Scientist: The surface our minibinder covers is a helical stretch and a nearby arginine-bearing loop on a DNA-binding protein from Burkholderiales.

The target sequence is MTDDLARELNEQFVQQFGPILSSAELVKALGYSSMAAYRQAITRDTVPVPLFQIRNRRGRFALARDVAIWLSEQRRSATMGGSARSTNDAK

The starting binder is SRAALRRSLRLLRRAASLLRAARSEREMDRAFGATIIVIIIVNDDNDNNDFIEKQFDILVEAKKGRASRAALRRIGLRALSRVSDYLRRRAQ

Co-folded model of the target and the binder:
Amino acid sequence: MTDDLARELNEQFVQQFGPILSSAELVKALGYSSMAAYRQAITRDTVPVPLFQIRNRRGRFALARDVAIWLSEQRRSATMGGSARSTNDAK
Amino acid sequence: SRAALRRSLRLLRRAASLLRAARSEREMDRAFGATIIVIIIVNDDNDNNDFIEKQFDILVEAKKGRASRAALRRIGLRALSRVSDYLRRRAQ
């Protein structure tokens, strides 16, 4: 399935931030209300994209591409209503 | 602000008291969890400070690594002491 939204978002993120997003950028891009909310999600392991550390760099990072894909999936799931929840359980 | 400093120091002391008092594995898990929450709050009150963020990272890694009760107590108390000392020095 071609995902034009994910590609468009990734291009926008890469243009504005580069190929990786740092914590401050992730708070905004993932829709957390605050840095504190984001840190709580890290503690609970509920951040919806893979986070990684980079040698000799502080904090955690995510690929702009992974965030773009996740956002596209959230929008798609919302426009499909309840059927996305049913199919996730079957697969 | 002076009020934010007082609140931060009070939270840090209370978390330290919980870590020292914890006897069981369940009590230690709760005390260590409270320590992480306090560090999050204090970091937010201090504009997402890099030094405090480092202490947050240390605590999260210890939790993920499932350190022993003795290690969690030691790691938690050390992080709280370091943040407390940092805040007091910065306020001088």

Colleague: The binder meets that surface mainly through its second and third helices. All structures and binding effects here are computed, not measured.

Scientist: Might a candidate with Glu53 to Leu, Asp57 to His and Lys63 to Asn, all in binder helix 3, be expected to bind more poorly?

Colleague: Yes, far poorer binding is expected. Originally, Glu53 and Asp57 form salt bridges with target Arg39 and Arg60, while Lys63 rests against target Thr43. The candidate cannot be placed reliably, and no single substitution can be blamed.

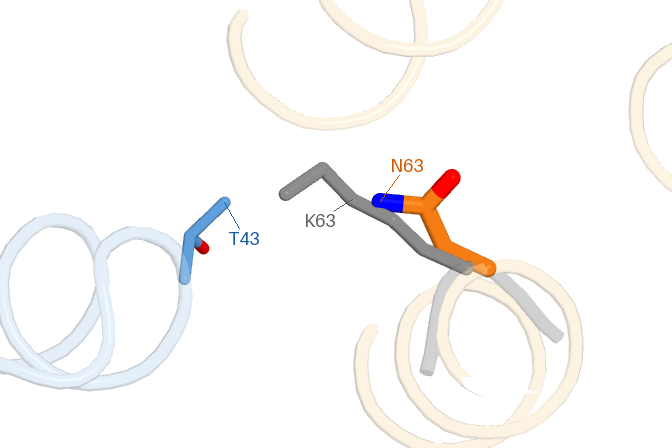
Lys63 to Asn overlaid on the earlier pose near target Thr43, with the old side chain gray, the new orange and the target blue. The close-ups each come from a single predicted structure, whose polar contacts are dashed; the text counts only contacts that most of the models share.

Scientist: State how Glu53 to Asp alters the interaction.

Colleague: The predicted interaction is enhanced. Both acids pair with target Arg39, so the shorter one may hold that bridge with less flexibility. This candidate becomes the reference, the design we build on and compare against.

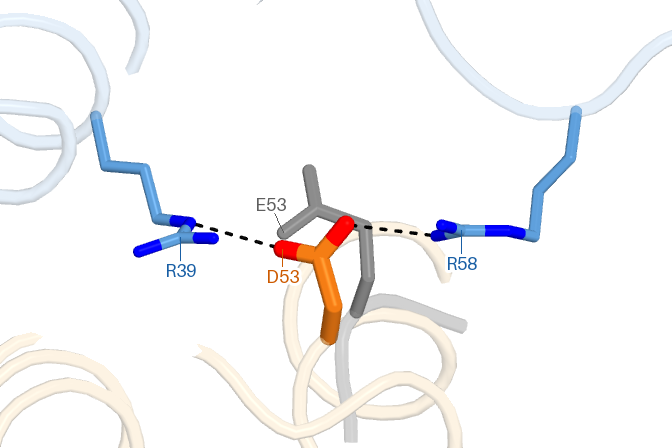
Glu53 to Asp, with target Arg39 and Arg58.

Scientist: Is the Lys54 to Ala candidate a weaker or stronger partner?

Colleague: Apparently neither, by prediction. Either residue only grazes target Arg58 from helix 3, so there seems little to lose. The reference keeps Lys54.

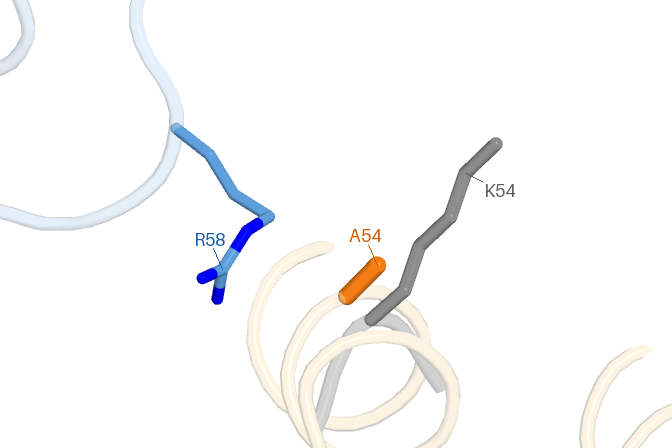
Lys54 to Ala, with target Arg58.

Scientist: Is binding diminished with Phe56 to Arg?

Colleague: Yes, predicted binding is greatly diminished. Phe56 in helix 3 lies against target Arg39 and Ile42, whereas the candidate finds no dependable pose. A positive charge probably suits neither neighbour.

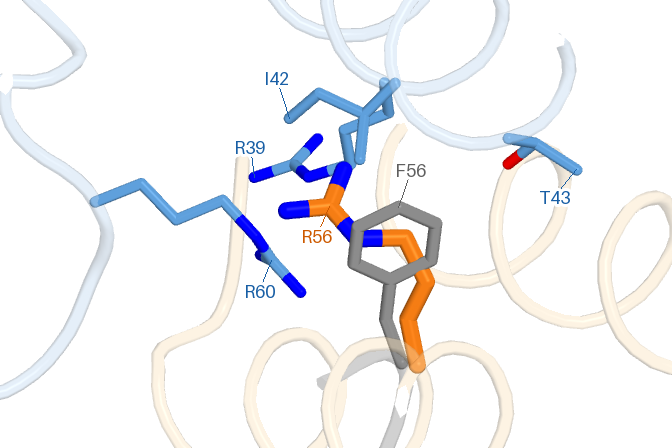
Phe56 to Arg overlaid on the earlier pose, with target Arg39, Ile42 and Thr43.

Scientist: If we introduced Val60 to Phe, should we expect the binder to improve?

Colleague: No, expect a steep decline. Val60, a turn further along, touches target Ile42. The candidate has no trustworthy placement, perhaps because the ring is too bulky there.

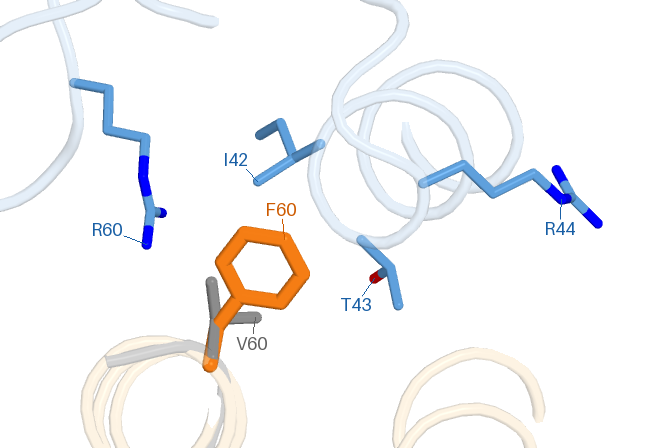
Val60 to Phe overlaid on the earlier pose, with target Ile42, Thr43 and Arg60.

Scientist: Might the Asp57 to Gln candidate bind more poorly?

Colleague: Yes, much poorer binding is expected. Neutral glutamine cannot keep the salt bridge to target Arg60 and presumably offers little in exchange, though its pose is too uncertain to tell.

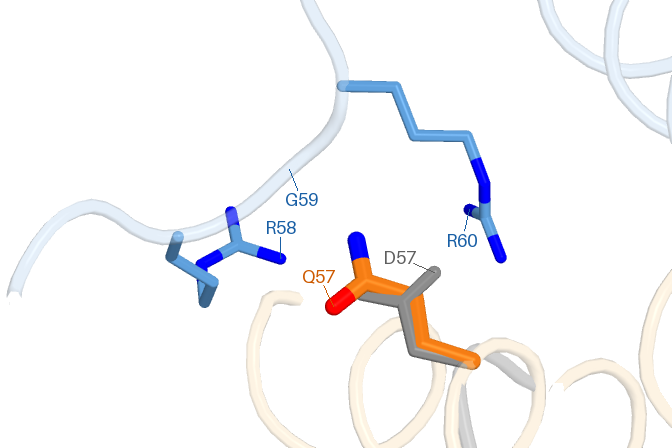
Asp57 to Gln overlaid on the earlier pose, with target Arg58, Gly59 and Arg60.

Scientist: How do Ile37 to Asp, Asp57 to Trp and Glu61 to Asp together alter the interaction?

Colleague: It is enhanced in the prediction, and all three enter the reference. Binder position 37, in helix 2, has no consistent contact on either side of this comparison, and position 61, in helix 3, keeps its bridge to target Arg60. Trp57 trades a salt bridge for packing against target Ile42 and Arg60. Its broad ring may compensate where glutamine cannot, but its contribution is not isolated.

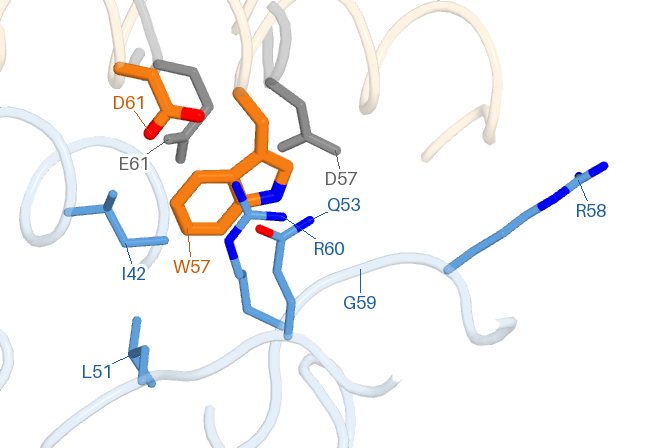
Asp57 to Trp and Glu61 to Asp, with target Ile42, Arg58, Gly59 and Arg60.

Scientist: Does Arg78 to Glu make a weaker or stronger partner?

Colleague: Neither, the prediction suggests. This helix 4 position makes no lasting target contact with either charge, which probably explains the indifference. Arg78 stays.

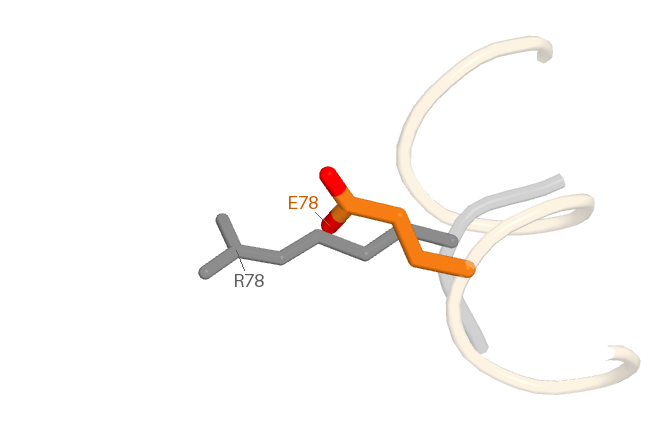
Arg78 to Glu, with no target residue near enough to draw.

Scientist: Is binding diminished in the Phe56 to Tyr candidate?

Colleague: Yes, it is predicted to be. Tyrosine stays against target Arg39 and hydrogen-bonds to its backbone, but binder positions 56 and 60 both lose target Ile42. Binder Lys54 gains contact with target Arg58, and Trp57 with target Arg58 and Gly59. Accommodating the hydroxyl may shift the binder at the cost of nonpolar packing.

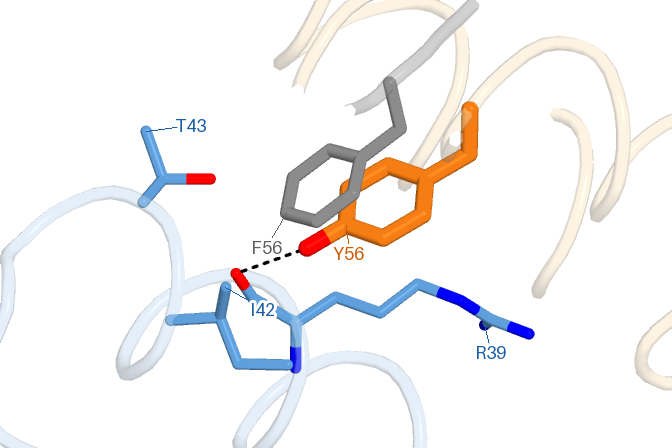
Phe56 to Tyr, with target Arg39, Ile42 and Thr43.

Scientist: If we introduced Asp53 to Ser, should we expect improvement?

Colleague: No, expect a decline. The salt bridge to target Arg39 becomes a hydrogen bond. Although binder Trp57 gains contact with target Gly59, the negative charge seems to be worth more.

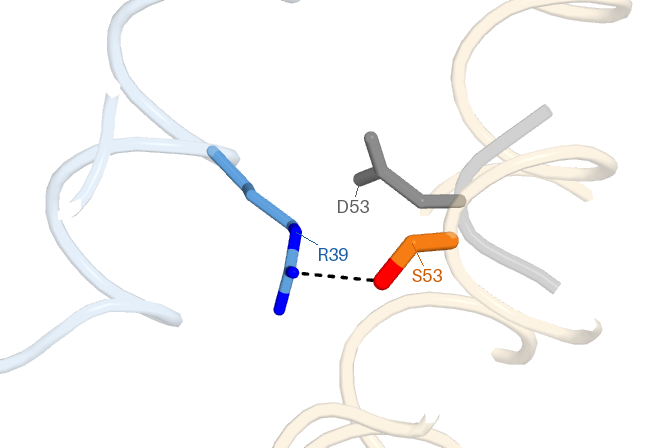
Asp53 to Ser, with target Arg39.

Scientist: Might Asn43 to Leu, in binder helix 2, be expected to weaken binding?

Colleague: No; it is predicted to bind better, and Leu43 joins the reference. Both residues lean on target Arg39, but leucine plausibly makes a better match for the hydrocarbon stem of that arginine.

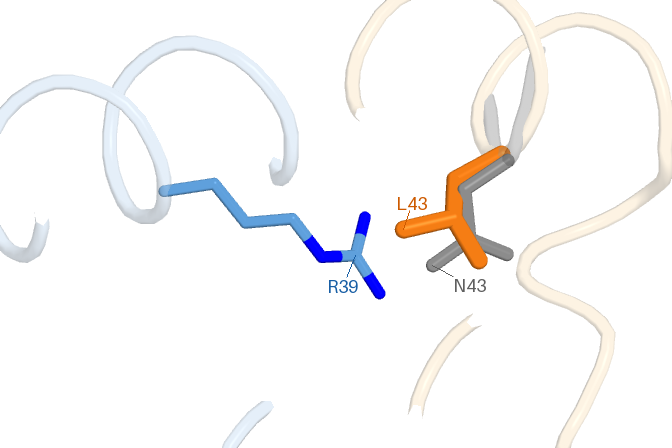
Asn43 to Leu, with target Arg39.

Scientist: State how Ile40 to Lys alters the interaction.

Colleague: The modelled interaction is sharply diminished. From helix 2, Ile40 spans target Ala36, Arg39 and Gln40. Lysine retains only Arg39 of these and adds a hydrogen bond to target Thr43. Meanwhile, binder Ile36 and Lys63 lose their contacts with Thr43, and binder Asp37 loses a hydrogen bond to target Gln40 that the current reference has. A long, charged side chain seems to unsettle the whole patch.

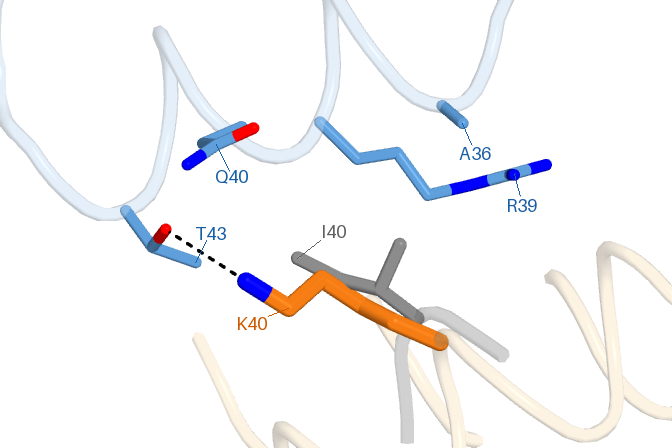
Ile40 to Lys, with target Ala36, Arg39, Gln40 and Thr43.

Scientist: Is the Phe56 to Met candidate a weaker or stronger partner?

Colleague: Far weaker, it appears from the prediction. Methionine touches target Arg39 but misses Ile42, and the hydrogen bonds from binder Asp37 to target Gln40 and binder Lys63 to the target Thr43 backbone disappear. Being nonpolar seems insufficient without the shape of the ring.

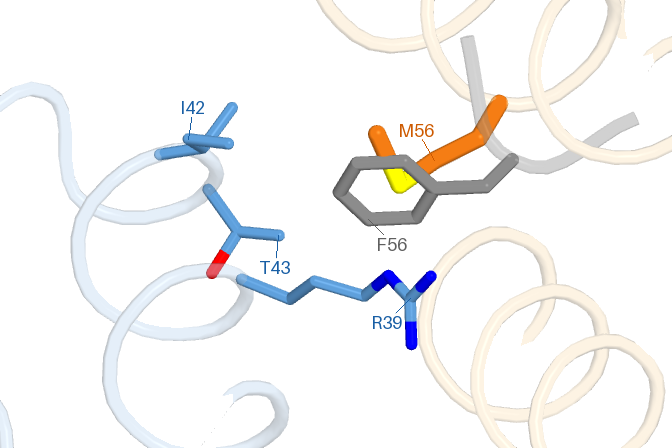
Phe56 to Met, with target Arg39, Ile42 and Thr43.

Scientist: Is binding diminished with Leu43 to Asp?

Colleague: Yes, computed binding is diminished, even though aspartate forms a salt bridge with target Arg39. Binder Asp53 already pairs with that arginine, so another acid may add less than leucine's nonpolar contact does.

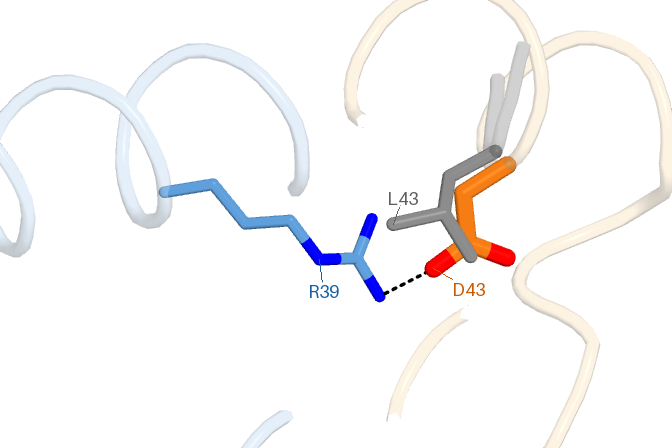
Leu43 to Asp, with target Arg39.

Scientist: If we returned Asp61 to Glu, should we expect improvement?

Colleague: No, expect no meaningful change. Either acid bridges to target Arg60, so length seems unimportant here. The reference keeps Asp61.

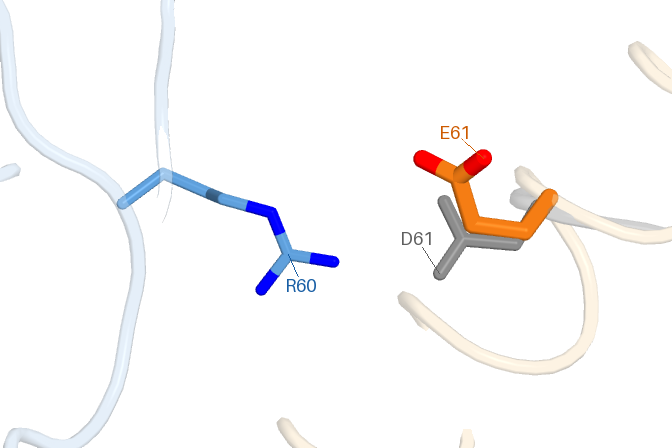
Asp61 to Glu, with target Arg60.

Scientist: Might the Asp61 to Tyr candidate bind more poorly?

Colleague: Yes, poorer binding is expected. Tyrosine lies against target Arg60 and hydrogen-bonds to it, but that apparently does not replace the charge pairing either acid provides.

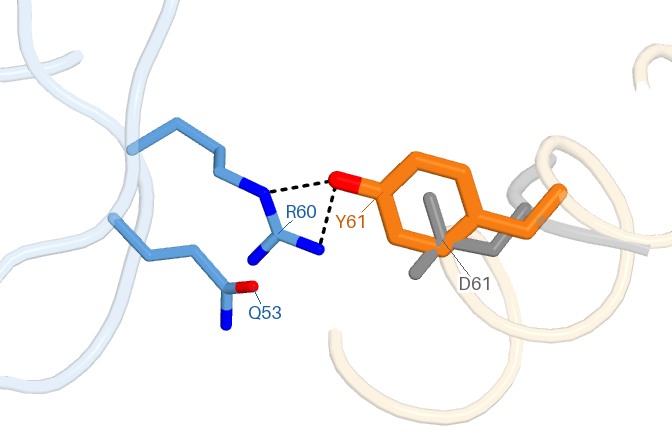
Asp61 to Tyr, with target Gln53 and Arg60.

Scientist: How does Lys64 to Gln, in helix 3, alter the interaction?

Colleague: It is predicted to be enhanced, and Gln64 enters the reference. Lysine's packing and salt bridge with target Asp45 give way to a hydrogen bond with target Arg60. Target Arg58 gains a salt bridge with binder Asp53 and contact with Lys54, while its packing with binder Asp50 is replaced by a backbone hydrogen bond. Binder Phe56 loses target Ile42. Closer engagement of the target loop may outweigh the losses.

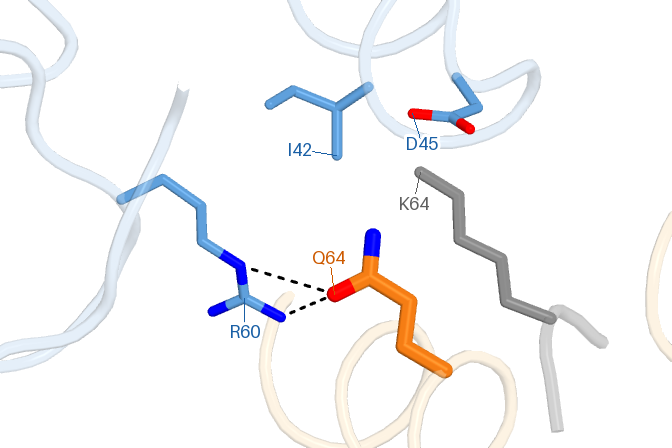
Lys64 to Gln, with target Ile42, Asp45 and Arg60.

Scientist: Which design is best overall?

Colleague: The one carrying Ile37 to Asp, Asn43 to Leu, Glu53 to Asp, Asp57 to Trp, Glu61 to Asp and Lys64 to Gln. It is predicted to bind far better than the start, with a confidently modelled interface.

Its sequence is SRAALRRSLRLLRRAASLLRAARSEREMDRAFGATIDVIIIVLDDNDNNDFIDKQFWILVDAKQGRASRAALRRIGLRALSRVSDYLRRRAQ

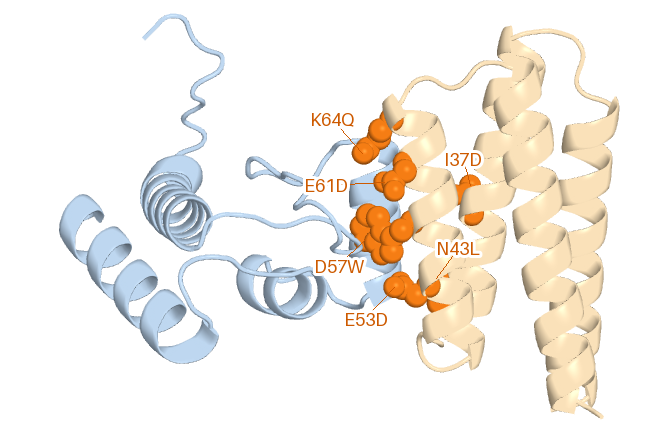
The final complex, with the target pale blue, the binder pale orange and the substituted side chains as orange spheres.

Scientist: What does this target want from a binder?

Colleague: The predictions favor meeting its arginines with both charge and packing. Around target Arg39, that means nonpolar Ile40, Leu43 and Phe56 on the binder, plus a short acid at 53. Target Arg58 pairs with binder Asp50 and Asp53. Target Arg60 is best served by either acid at binder position 61 and a neutral Gln64. Binder Trp57, favored only as part of a combination, spans that loop and target Ile42, which compact Val60 also touches.

The predictions disfavor positive charge at binder positions 40 and 56, tyrosine or methionine in place of Phe56, a bulky ring at 60, glutamine at 57, and loss of the acids at 53 and 61. Nor do they reward every salt bridge: at binder positions 43 and 64, an uncharged side chain fares better than one that forms a bridge.